# Reading a minibinder's interface with an acyl carrier protein

A serine at the start of a helix is the signature residue of an acyl carrier protein, the attachment point for the arm that carries growing acyl chains. Our target is an acyl carrier protein from Rhizobium, and the binder is a helical miniprotein of 76 residues. Every structure here is modeled, so every effect on binding is a prediction rather than a measurement.

Target sequence: MSDVAERVKKTIAGYLDIPTDDVSDRASFSDDLGLDSLAMMELVIAFEEEFSVEFDDRSVEATKTVADAIAAVSALCSPPE

Starting binder: NERDRILRRNLAELDRVLERRKHQLSAREFDYIKRAMRYLIKLRHRKGIYGIDVEELFDLVLRRARARARRRARAQ

Modelled complex:
């Protein structure tokens, strides 16, 4: 299991105040976790703080599931030189 | 062009509100709100929503951030 994936799930769980085990990779932020766009932006900022990365606006709009968030953060944590 | 000027005006208004309210905010709160508000203003601009009450949105974002902090402090 990737360290990024576990930390992403813990960040989501802490934001929602739910157990980390309840955060499924397949869960949709809007449909399954109930986030509106304001809550989603707040969660994205929590990711940026945890991982010291910066999302662009299109990456935020494309991030619909927990798996999407893991992939997005993973890509940003592996920067080119 | 006209859209670009509106975006700059809304972001400048955010800077003015932040400076006016700075003494009411921790450094962490200031940084958080600046980042959150910039995202929200830019997102609305991309969607063609130009009329933004920046101070009202500021108050909403701050209230939500403080409510989350209080919940964390009580959750032990």
């Amino acid at each position: 299991m990737s360290d990024v994936a576990e930390r992403v799930k813990k960040t989501i769980a802490g934001y929602l105040d739910i157990p980390t085990d309840d955060v499924s990779d397949r869960a949709s932020f809007s449909d399954d976790l109930g986030l509106d766009s304001l809550a989603m932006m707040e969660l994205v900022i929590a990711f940026e703080e945890e991982f010291s990365v910066e999302f662009d606006d299109r990456s935020v709009e494309a991030t619909k599931t927990v798996a999407d968030a893991i992939a997005a953060v993973s890509a940003l944590c592996s920067p080119p030189e | 062009n006209e859209r670009d000027r509106i975006l700059r005006r809304n972001l400048a208004e955010l800077d003015r509100v932040l400076e006016r309210r700075k003494h009411q905010l921790s450094a962490r709160e200031f940084d958080y709100i600046k980042r959150a508000m910039r995202y929200l203003i830019k997102l609305r601009h991309r969607k063609g929503i130009y009329g933004i009450d920046v101070e009202e949105l500021f108050d909403l974002v701050l209230r939500r951030a403080r409510a989350r902090a209080r919940r964390r402090a009580r959750a032990q």

The target's serine is Ser37. After it come the hydrophobic Leu38, Met41 and Ile45, with the acidic Glu42, Glu48, Glu49, Asp57 and Glu61 around them. The binder meets this surface with its second and third helices. Each design modifies the current lead, the best binder so far. Mutated residues always belong to the binder, and the residues they contact belong to the target.

## 1. Position 36

This design puts valine in place of Ala36, which sits in the second helix and only grazes the target's Ile45. The predicted effect on binding is strongly favorable, and the design becomes the current lead.

Val36 packs against Met41, probably filling hydrophobic space that alanine leaves empty. Other binder residues adjust: Arg28 gains a salt bridge to Glu49, and Arg35 reaches Met41 and takes over a hydrogen bond to the Phe55 backbone from Tyr39.

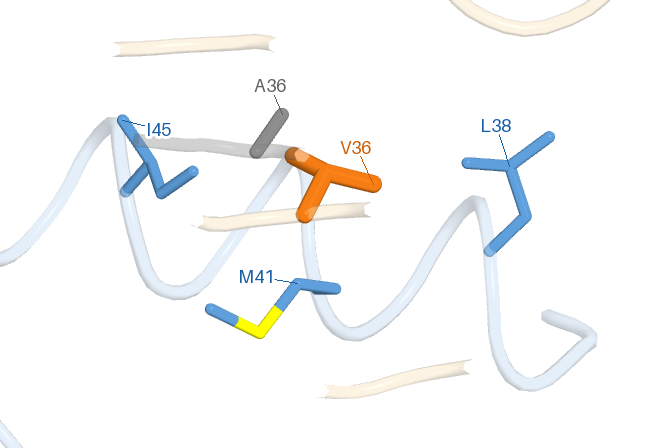
Valine (orange) in place of Ala36 (gray), with the target's Leu38, Met41 and Ile45 in blue. The close-ups each come from a single predicted structure, whose polar contacts are dashed; some don't hold up in repeat predictions, and the text doesn't count them.

## 2. Position 28

Next comes tyrosine in place of Arg28, the second-helix residue paired with the target's Glu49. In the model, this appears to have essentially no effect on binding, and the lead stays.

Tyr28 lies against Glu49 and hydrogen-bonds to it, which plausibly compensates for the lost salt bridge.

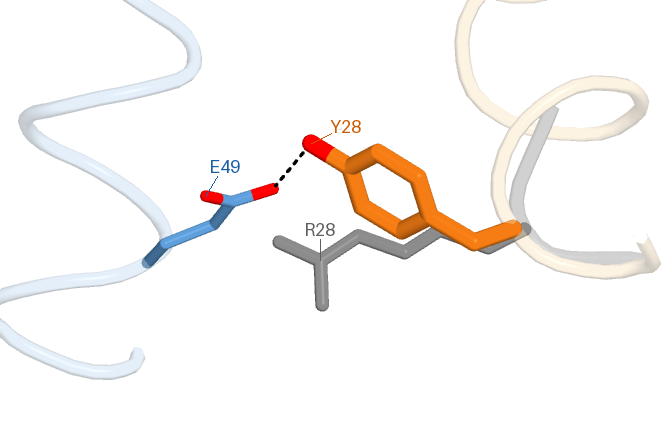
Tyrosine in place of Arg28, beside the target's Glu49.

## 3. Positions 32 and 39

The second helix receives arginine in place of Tyr32, which rests on Ile45, and asparagine in place of Tyr39, which spans Met41, Asp57, Val60 and Glu61. The binder is predicted to fall far short of the current lead.

Arg32 keeps the Ile45 contact and pairs with Glu49, but Asn39 reaches only Met41. Poorer hydrophobic cover is a likely cost, though the two mutations cannot be judged separately.

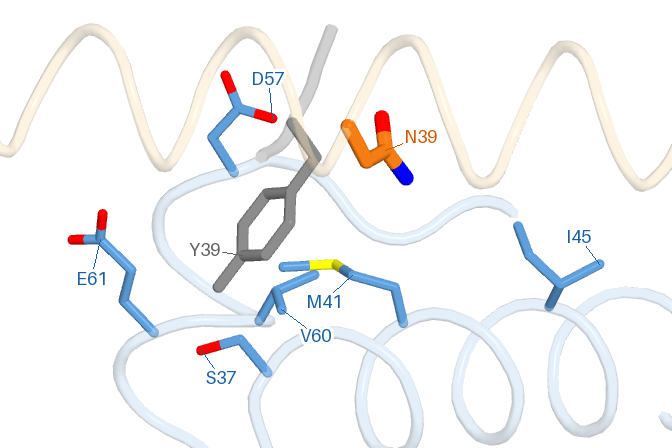
Asparagine in place of Tyr39, with the target's Ser37, Met41, Ile45, Asp57, Val60 and Glu61.

## 4. Position 40

Here we have alanine in place of Leu40, a second-helix residue lying against the target's Ser37 and Leu38. The computed effect on binding is unfavorable, so the leucine stays.

Ala40 only brushes Met41, the binder shifts on the target, and its Val36 and Arg35 lose contact with Met41. Leucine's bulk seems to help seat the helix.

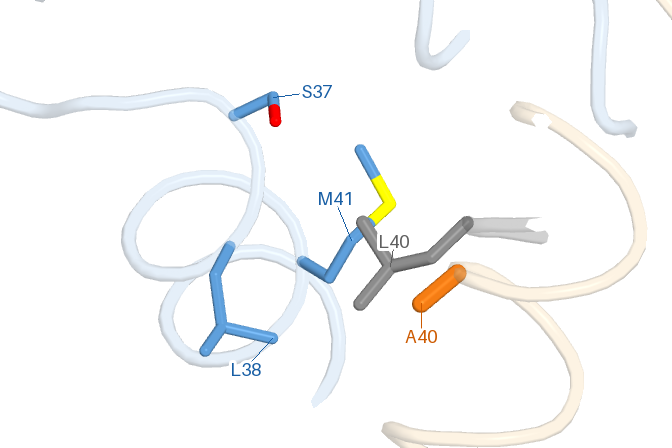
Alanine in place of Leu40, with the target's Ser37, Leu38 and Met41.

## 5. Positions 39, 40 and 68

This design combines asparagine in place of Tyr39, threonine in place of Leu40 and leucine in place of Arg68. The first two together cover Ser37, Leu38, Met41, Asp57, Val60 and Glu61, while Arg68, in the third helix, touches Tyr15 and pairs with Glu42. The combination appears to impair modeled binding and is dropped.

Asn39 keeps only Met41, Thr40 only Leu38, and Leu68 only Tyr15. Smaller, more polar residues at 39 and 40 may explain the loss, but no mutation is isolated.

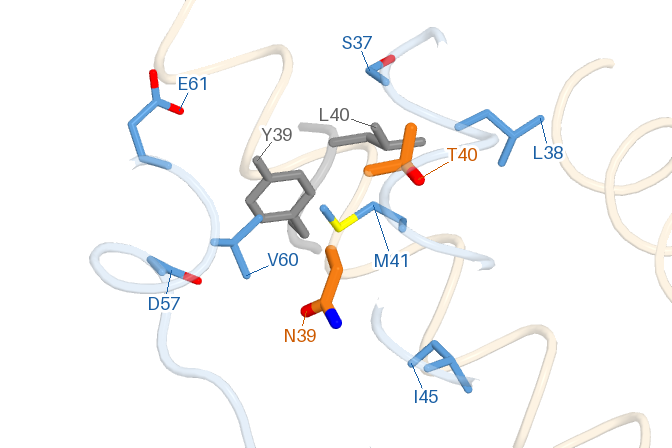
Asparagine in place of Tyr39 and threonine in place of Leu40, with target residues including Ser37, Leu38 and Met41.

## 6. Positions 32 and 60

Threonine in place of Tyr32 comes with isoleucine in place of Leu60. The tyrosine covers the target's Ile45, and the leucine, in the third helix, covers Leu38. This binder is predicted to underperform the current lead by a wide margin.

Both replacements make only glancing contact with those partners. Each branches close to the backbone, a shape that probably lacks the necessary reach and also suits helices less well.

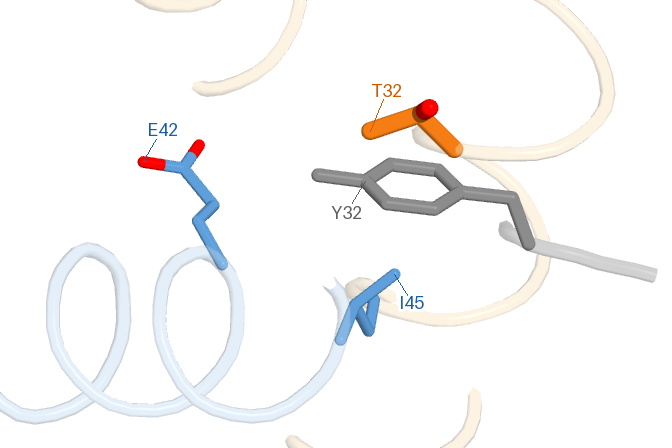
Threonine in place of Tyr32, with the target's Glu42 and Ile45.

## 7. Positions 27, 39 and 44

The second helix takes proline in place of Ala27, leucine in place of Tyr39 and leucine in place of Arg44. Only the tyrosine has steady contacts, with Met41, Asp57, Val60 and Glu61. The predicted effect on binding is neutral, and none of the mutations is kept.

Leu39 packs against Met41 and Asp56, while Pro27 and Leu44 form no lasting contacts. Position 39 apparently can do without an aromatic ring.

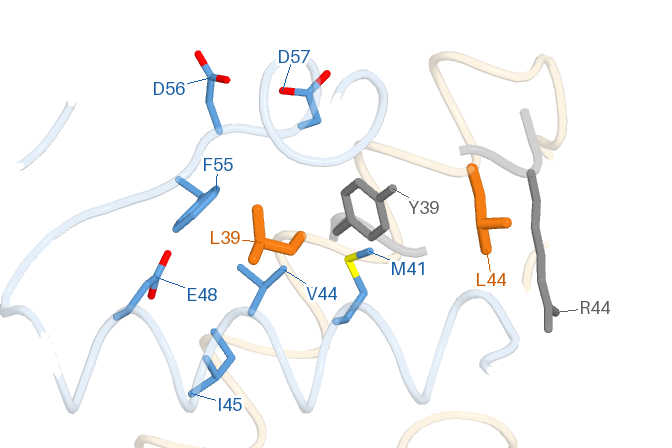
Leucine in place of both Tyr39 and Arg44, with target residues including Met41, Ile45 and Asp56.

## 8. Positions 28 and 64

Now we have glutamate in place of Arg28, which pairs with Glu49, and valine in place of Arg64, a third-helix residue that lies on Leu38 and pairs with Glu42. In the model, the mutations appear to impair binding severely.

The binder can no longer be placed reliably, so its contacts are unknown. Removing positive charge and adding negative charge opposite an acidic surface is a reasonable suspect.

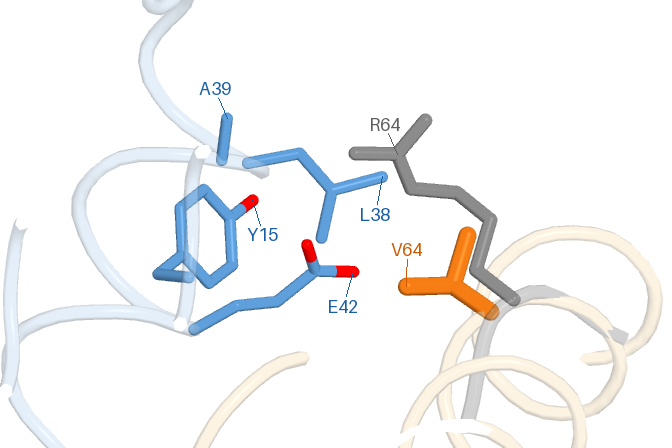
Valine in place of Arg64, laid onto the earlier design's pose, with the target's Tyr15, Leu38, Ala39 and Glu42.

## 9. Positions 28, 60 and 64

This design has lysine in place of Arg28, lysine in place of Leu60 and alanine in place of Arg64. The arginines pair with Glu49 and Glu42 respectively, and Leu60 and Arg64 both rest on Leu38. The binder is expected to do far worse than the current lead.

Lys28 finds no steady partner. Lys60 and Ala64 still touch Leu38, and Lys60 pairs with Asp36, but the salt bridge from position 64 is gone. The new pairing apparently cannot offset the combined losses.

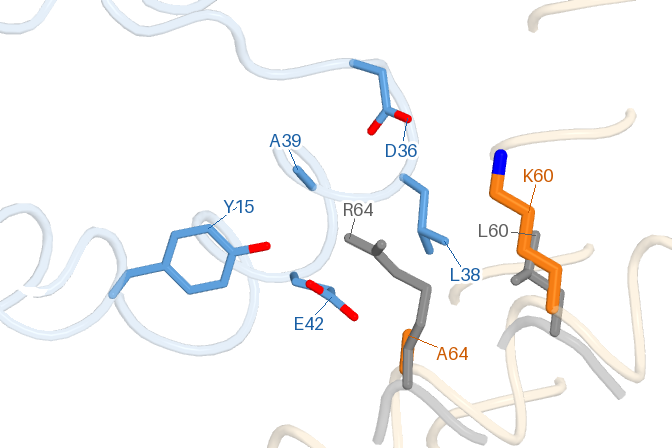
Alanine in place of Arg64 and lysine in place of Leu60, with target residues including Asp36, Leu38 and Glu42.

## 10. Position 42

The sole mutation is glutamine in place of Lys42, a second-helix residue just within reach of the target's Asp57. Its predicted effect on binding is unfavorable, and the lead is unchanged.

Gln42 grazes Asp57 much as lysine does, so the contacts do not explain the result. Positive charge may help here even without a salt bridge.

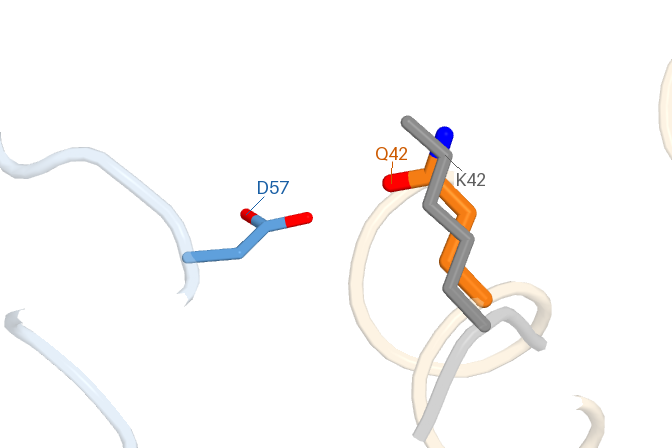
Glutamine in place of Lys42, near the target's Asp57.

## 11. Positions 42 and 43

Arginine in place of Lys42 accompanies phenylalanine in place of Leu43. The lysine skims Asp57, and the leucine lies against Glu61. Together the mutations appear to improve modeled binding, and this design becomes the current lead.

Arg42 forms a salt bridge with Asp57, and Phe43 settles against Ser37 and Met41. The binder's Val36 moves from Met41 to Glu42 and Ile45, and its Arg35 gains a salt bridge to Glu49. Arginine's reach and the ring's fit against methionine are both plausible contributors.

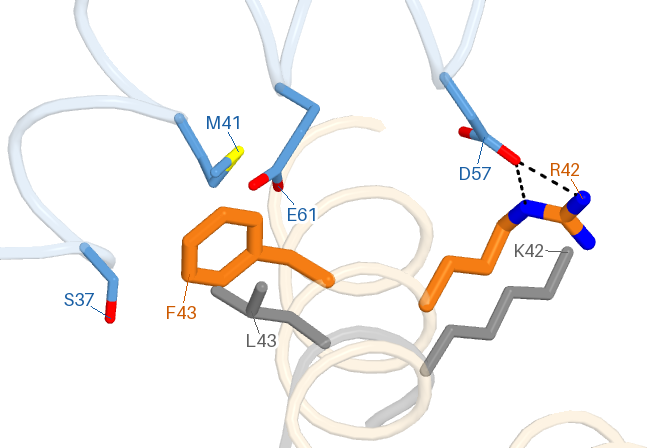
Phenylalanine in place of Leu43 and arginine in place of Lys42, with the target's Ser37, Met41, Asp57 and Glu61.

## 12. Positions 1, 39 and 47

This design carries serine in place of Asn1, leucine in place of Tyr39 and glutamine in place of Lys47. Asn1, in a terminal loop, has no steady contact, and Lys47, in the second helix, pairs with Glu61. Tyr39 now touches Met41, Val44, Ile45, Glu48 and Val60, and hydrogen-bonds to Glu48 and the Phe55 backbone. The binder is predicted to outperform the current lead and replaces it, with all three mutations.

Leu39 sits on the hydrophobic Met41, Val44 and Ile45, Gln47 hydrogen-bonds to Glu61, and Ser1 stays free. The binder's Arg46 loses its salt bridge to Glu61. Leucine may suit this patch, but it brings no net gain in design 7, and the contacts leave the improvement unexplained.

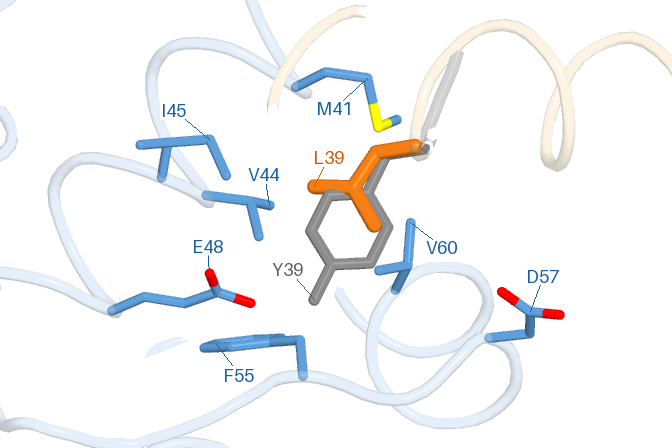
Leucine in place of Tyr39, with target residues including Met41, Val44, Ile45 and Glu48.

## 13. Positions 32, 44 and 46

Here the mutations are histidine in place of Tyr32, serine in place of Arg44 and asparagine in place of Arg46. Tyr32 covers Ile45, Arg44 grazes Ser37, and Arg46 lies against Asp57. The computed effect on binding is unfavorable.

His32 and Asn46 scarcely reach their partners, Ser44 has none, and the binder's Asp31 comes close to the like-charged Glu49. Looser packing and reduced positive charge could both contribute.

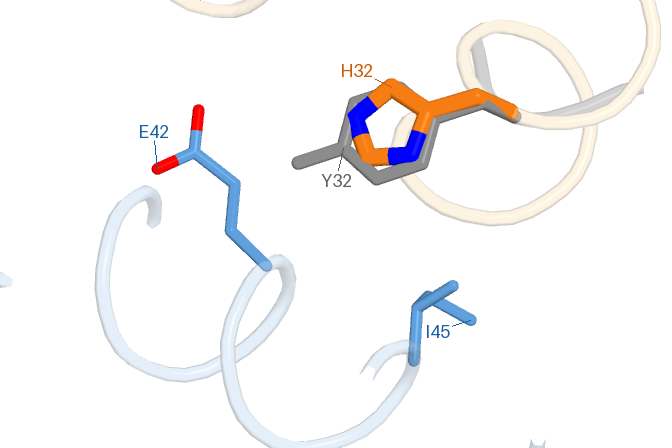
Histidine in place of Tyr32, with the target's Glu42 and Ile45.

## 14. Positions 39 and 44

Tryptophan in place of Leu39 is paired with threonine in place of Arg44. The leucine sits on Met41, Val44 and Ile45, while the arginine brushes Ser37. The pair appears to weaken predicted binding sharply.

Trp39 leaves Val44 and Ile45 to contact Ser37, Met41, Asp57 and Val60, and Thr44 has no steady partner. The binder's Leu40 loses Ser37 and Met41, and its Gln47 loses the hydrogen bond to Glu61. The large ring may crowd its neighbors, although the lost charge could also matter.

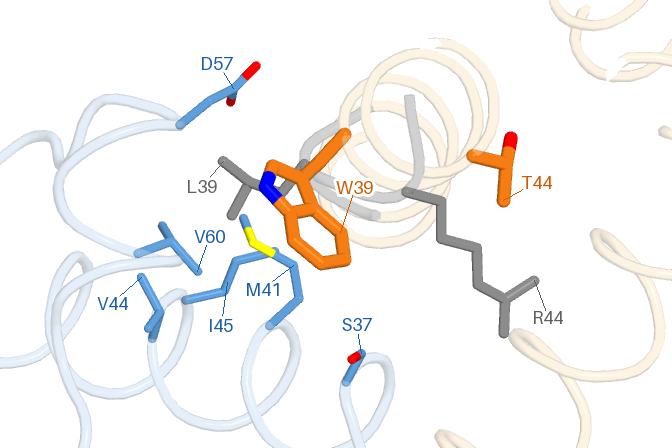
Tryptophan in place of Leu39 and threonine in place of Arg44, with target residues including Ser37, Met41, Val44 and Ile45.

## 15. Position 68

This design puts tryptophan in place of Arg68, which lies against Tyr15, hydrogen-bonds to it and pairs with Glu42. The binder is predicted to perform much like the current lead, which stays.

Trp68 packs against Gly14 and Tyr15, while the binder's Arg64 loses its own hydrogen bond to Tyr15. Broad ring contact seems to balance the missing polar interactions.

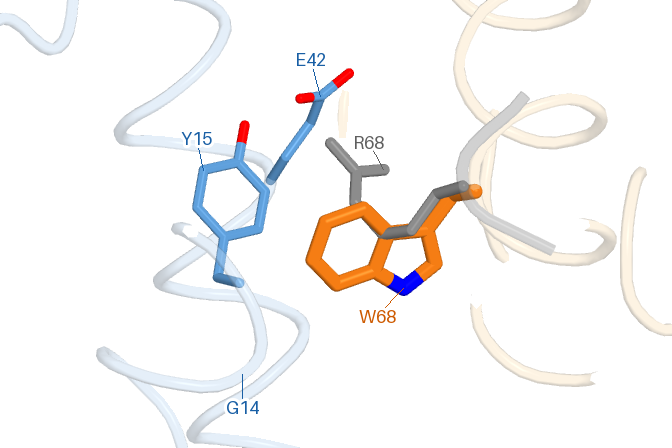
Tryptophan in place of Arg68, with the target's Gly14, Tyr15 and Glu42.

## 16. Positions 35, 39 and 43

The second helix gets valine in place of Arg35, proline in place of Leu39 and isoleucine in place of Phe43. Arg35 lies on Ile45 and pairs with Glu48 and Glu49, while the other two cover Ser37, Met41, Val44 and Ile45 between them. The predicted effect on binding is strongly unfavorable.

No dependable binding arrangement emerges. Proline lacks the backbone hydrogen a helix needs and may distort this one, though the other mutations also remove charge and bulk.

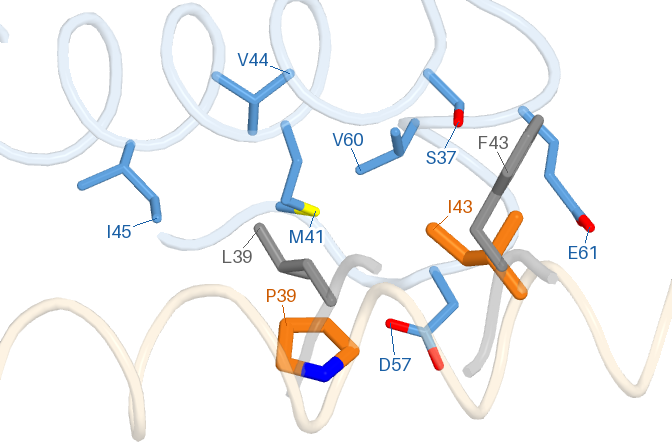
Isoleucine in place of Phe43 and proline in place of Leu39, with target residues including Ser37, Met41, Val44 and Ile45.

## 17. Positions 32, 35 and 64

This design has arginine in place of Tyr32, lysine in place of Arg35 and valine in place of Arg64. Tyr32 and Arg35 rest on Ile45, with Arg35 also pairing with Glu48 and Glu49. Arg64 engages Tyr15, Leu38 and Glu42. In the model, the set appears to impair binding greatly.

The binder's placement is again too uncertain to read. Net charge is unchanged, so particular side chains probably matter. Val64, shared with design 8, is a suspect but is never tested alone.

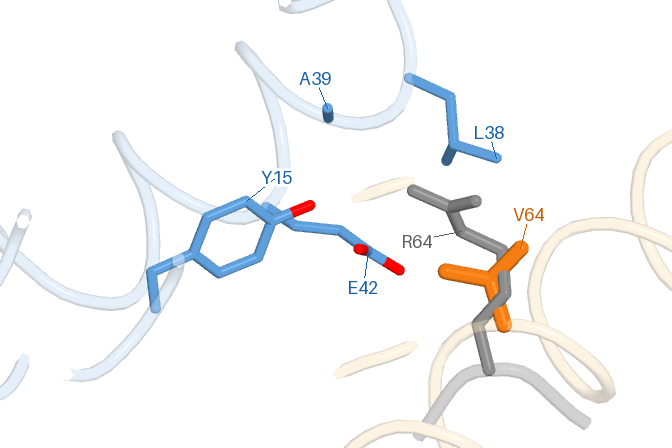
Valine in place of Arg64, with the target's Tyr15, Leu38, Ala39 and Glu42.

## 18. Positions 43, 46 and 64

Tyrosine in place of Phe43 joins glutamine in place of Arg46 and isoleucine in place of Arg64. Phe43 covers Ser37 and Met41, Arg46 touches Asp57, and Arg64 reaches Tyr15, Leu38 and Glu42. The binder is predicted to trail far behind the current lead.

Tyr43 keeps the ring's contacts and adds Val60. Gln46 only skims Asp57 and Glu61, however, and Ile64 only skims Leu38 and Glu42. Losing the arginines is the likelier cause.

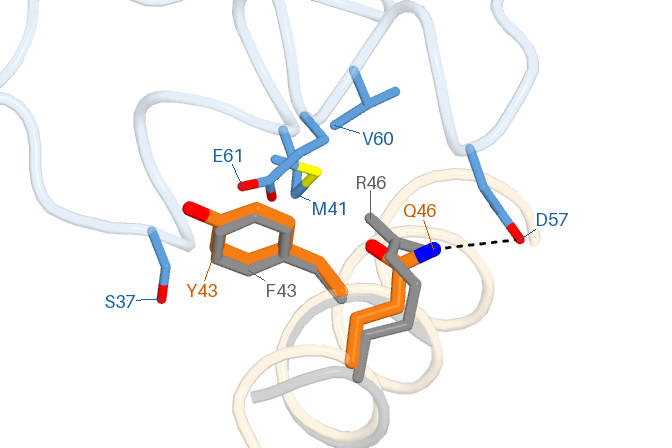
Tyrosine in place of Phe43 and glutamine in place of Arg46, with the target's Ser37, Met41, Asp57, Val60 and Glu61.

## 19. Positions 35 and 60

Here we have methionine in place of Arg35, which lies on Ile45 and pairs with Glu48 and Glu49, and valine in place of Leu60, which covers Leu38. The computed effect on binding is unfavorable, and the lead stays.

Met35 keeps the Ile45 contact but cannot form salt bridges, and the binder's Val60 hardly reaches Leu38. Either loss could account for the decline.

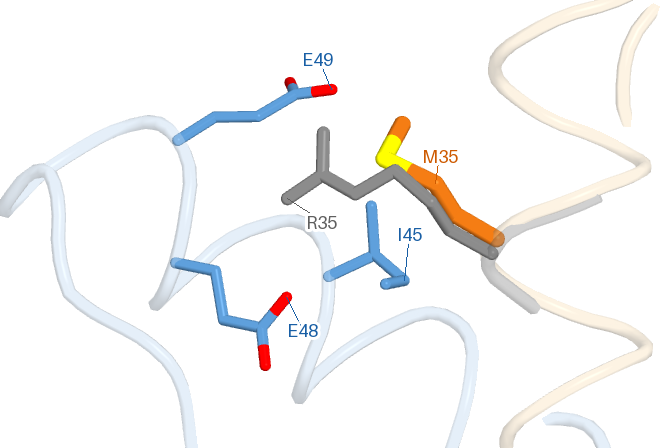
Methionine in place of Arg35, with the target's Ile45, Glu48 and Glu49.

## What the target asks of a binder

Design 12 is the best overall, with a confidently modeled interface and predicted binding far better than the starting binder's. It carries forward Ser1, Val36, Leu39, Arg42, Phe43 and Gln47.

Final binder: SERDRILRRNLAELDRVLERRKHQLSAREFDYIKRVMRLLIRFRHRQGIYGIDVEELFDLVLRRARARARRRARAQ

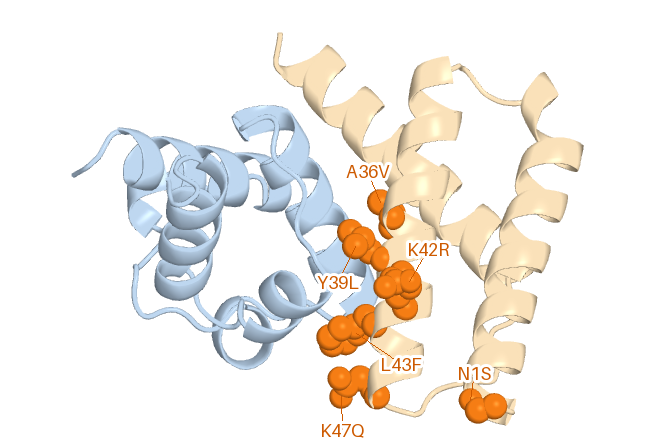
The final complex, with the target in pale blue, the binder in pale orange and the side chains that differ from the start as orange spheres.

The predictions favor close hydrophobic cover of the target's Leu38, Met41, Val44 and Ile45. The binder supplies it with Tyr32, Val36, Leu39, Leu40 and Phe43 in the second helix, and Leu60 and Val61 in the third. Single mutations support valine at 36 and leucine at 40, each over alanine. Evidence for the others is less direct.

Around that patch, the predictions favor long, positive side chains: Arg35 for the target's Glu48 and Glu49, Arg42 and Arg46 for Asp57, and Arg64 for Glu42. Arg35 and Arg64 also lay their chains against hydrophobic residues. The edges look more permissive, accepting tyrosine at 28, tryptophan at 68 and glutamine at 47.

The predictions disfavor designs that shorten the side chains at 32, 40 or 64, replace Leu60, put asparagine, tryptophan or proline at 39, or remove the charge at 35, 42 or 46. Most of these mutations come in combination, so the overall pattern is firmer than any individual rule.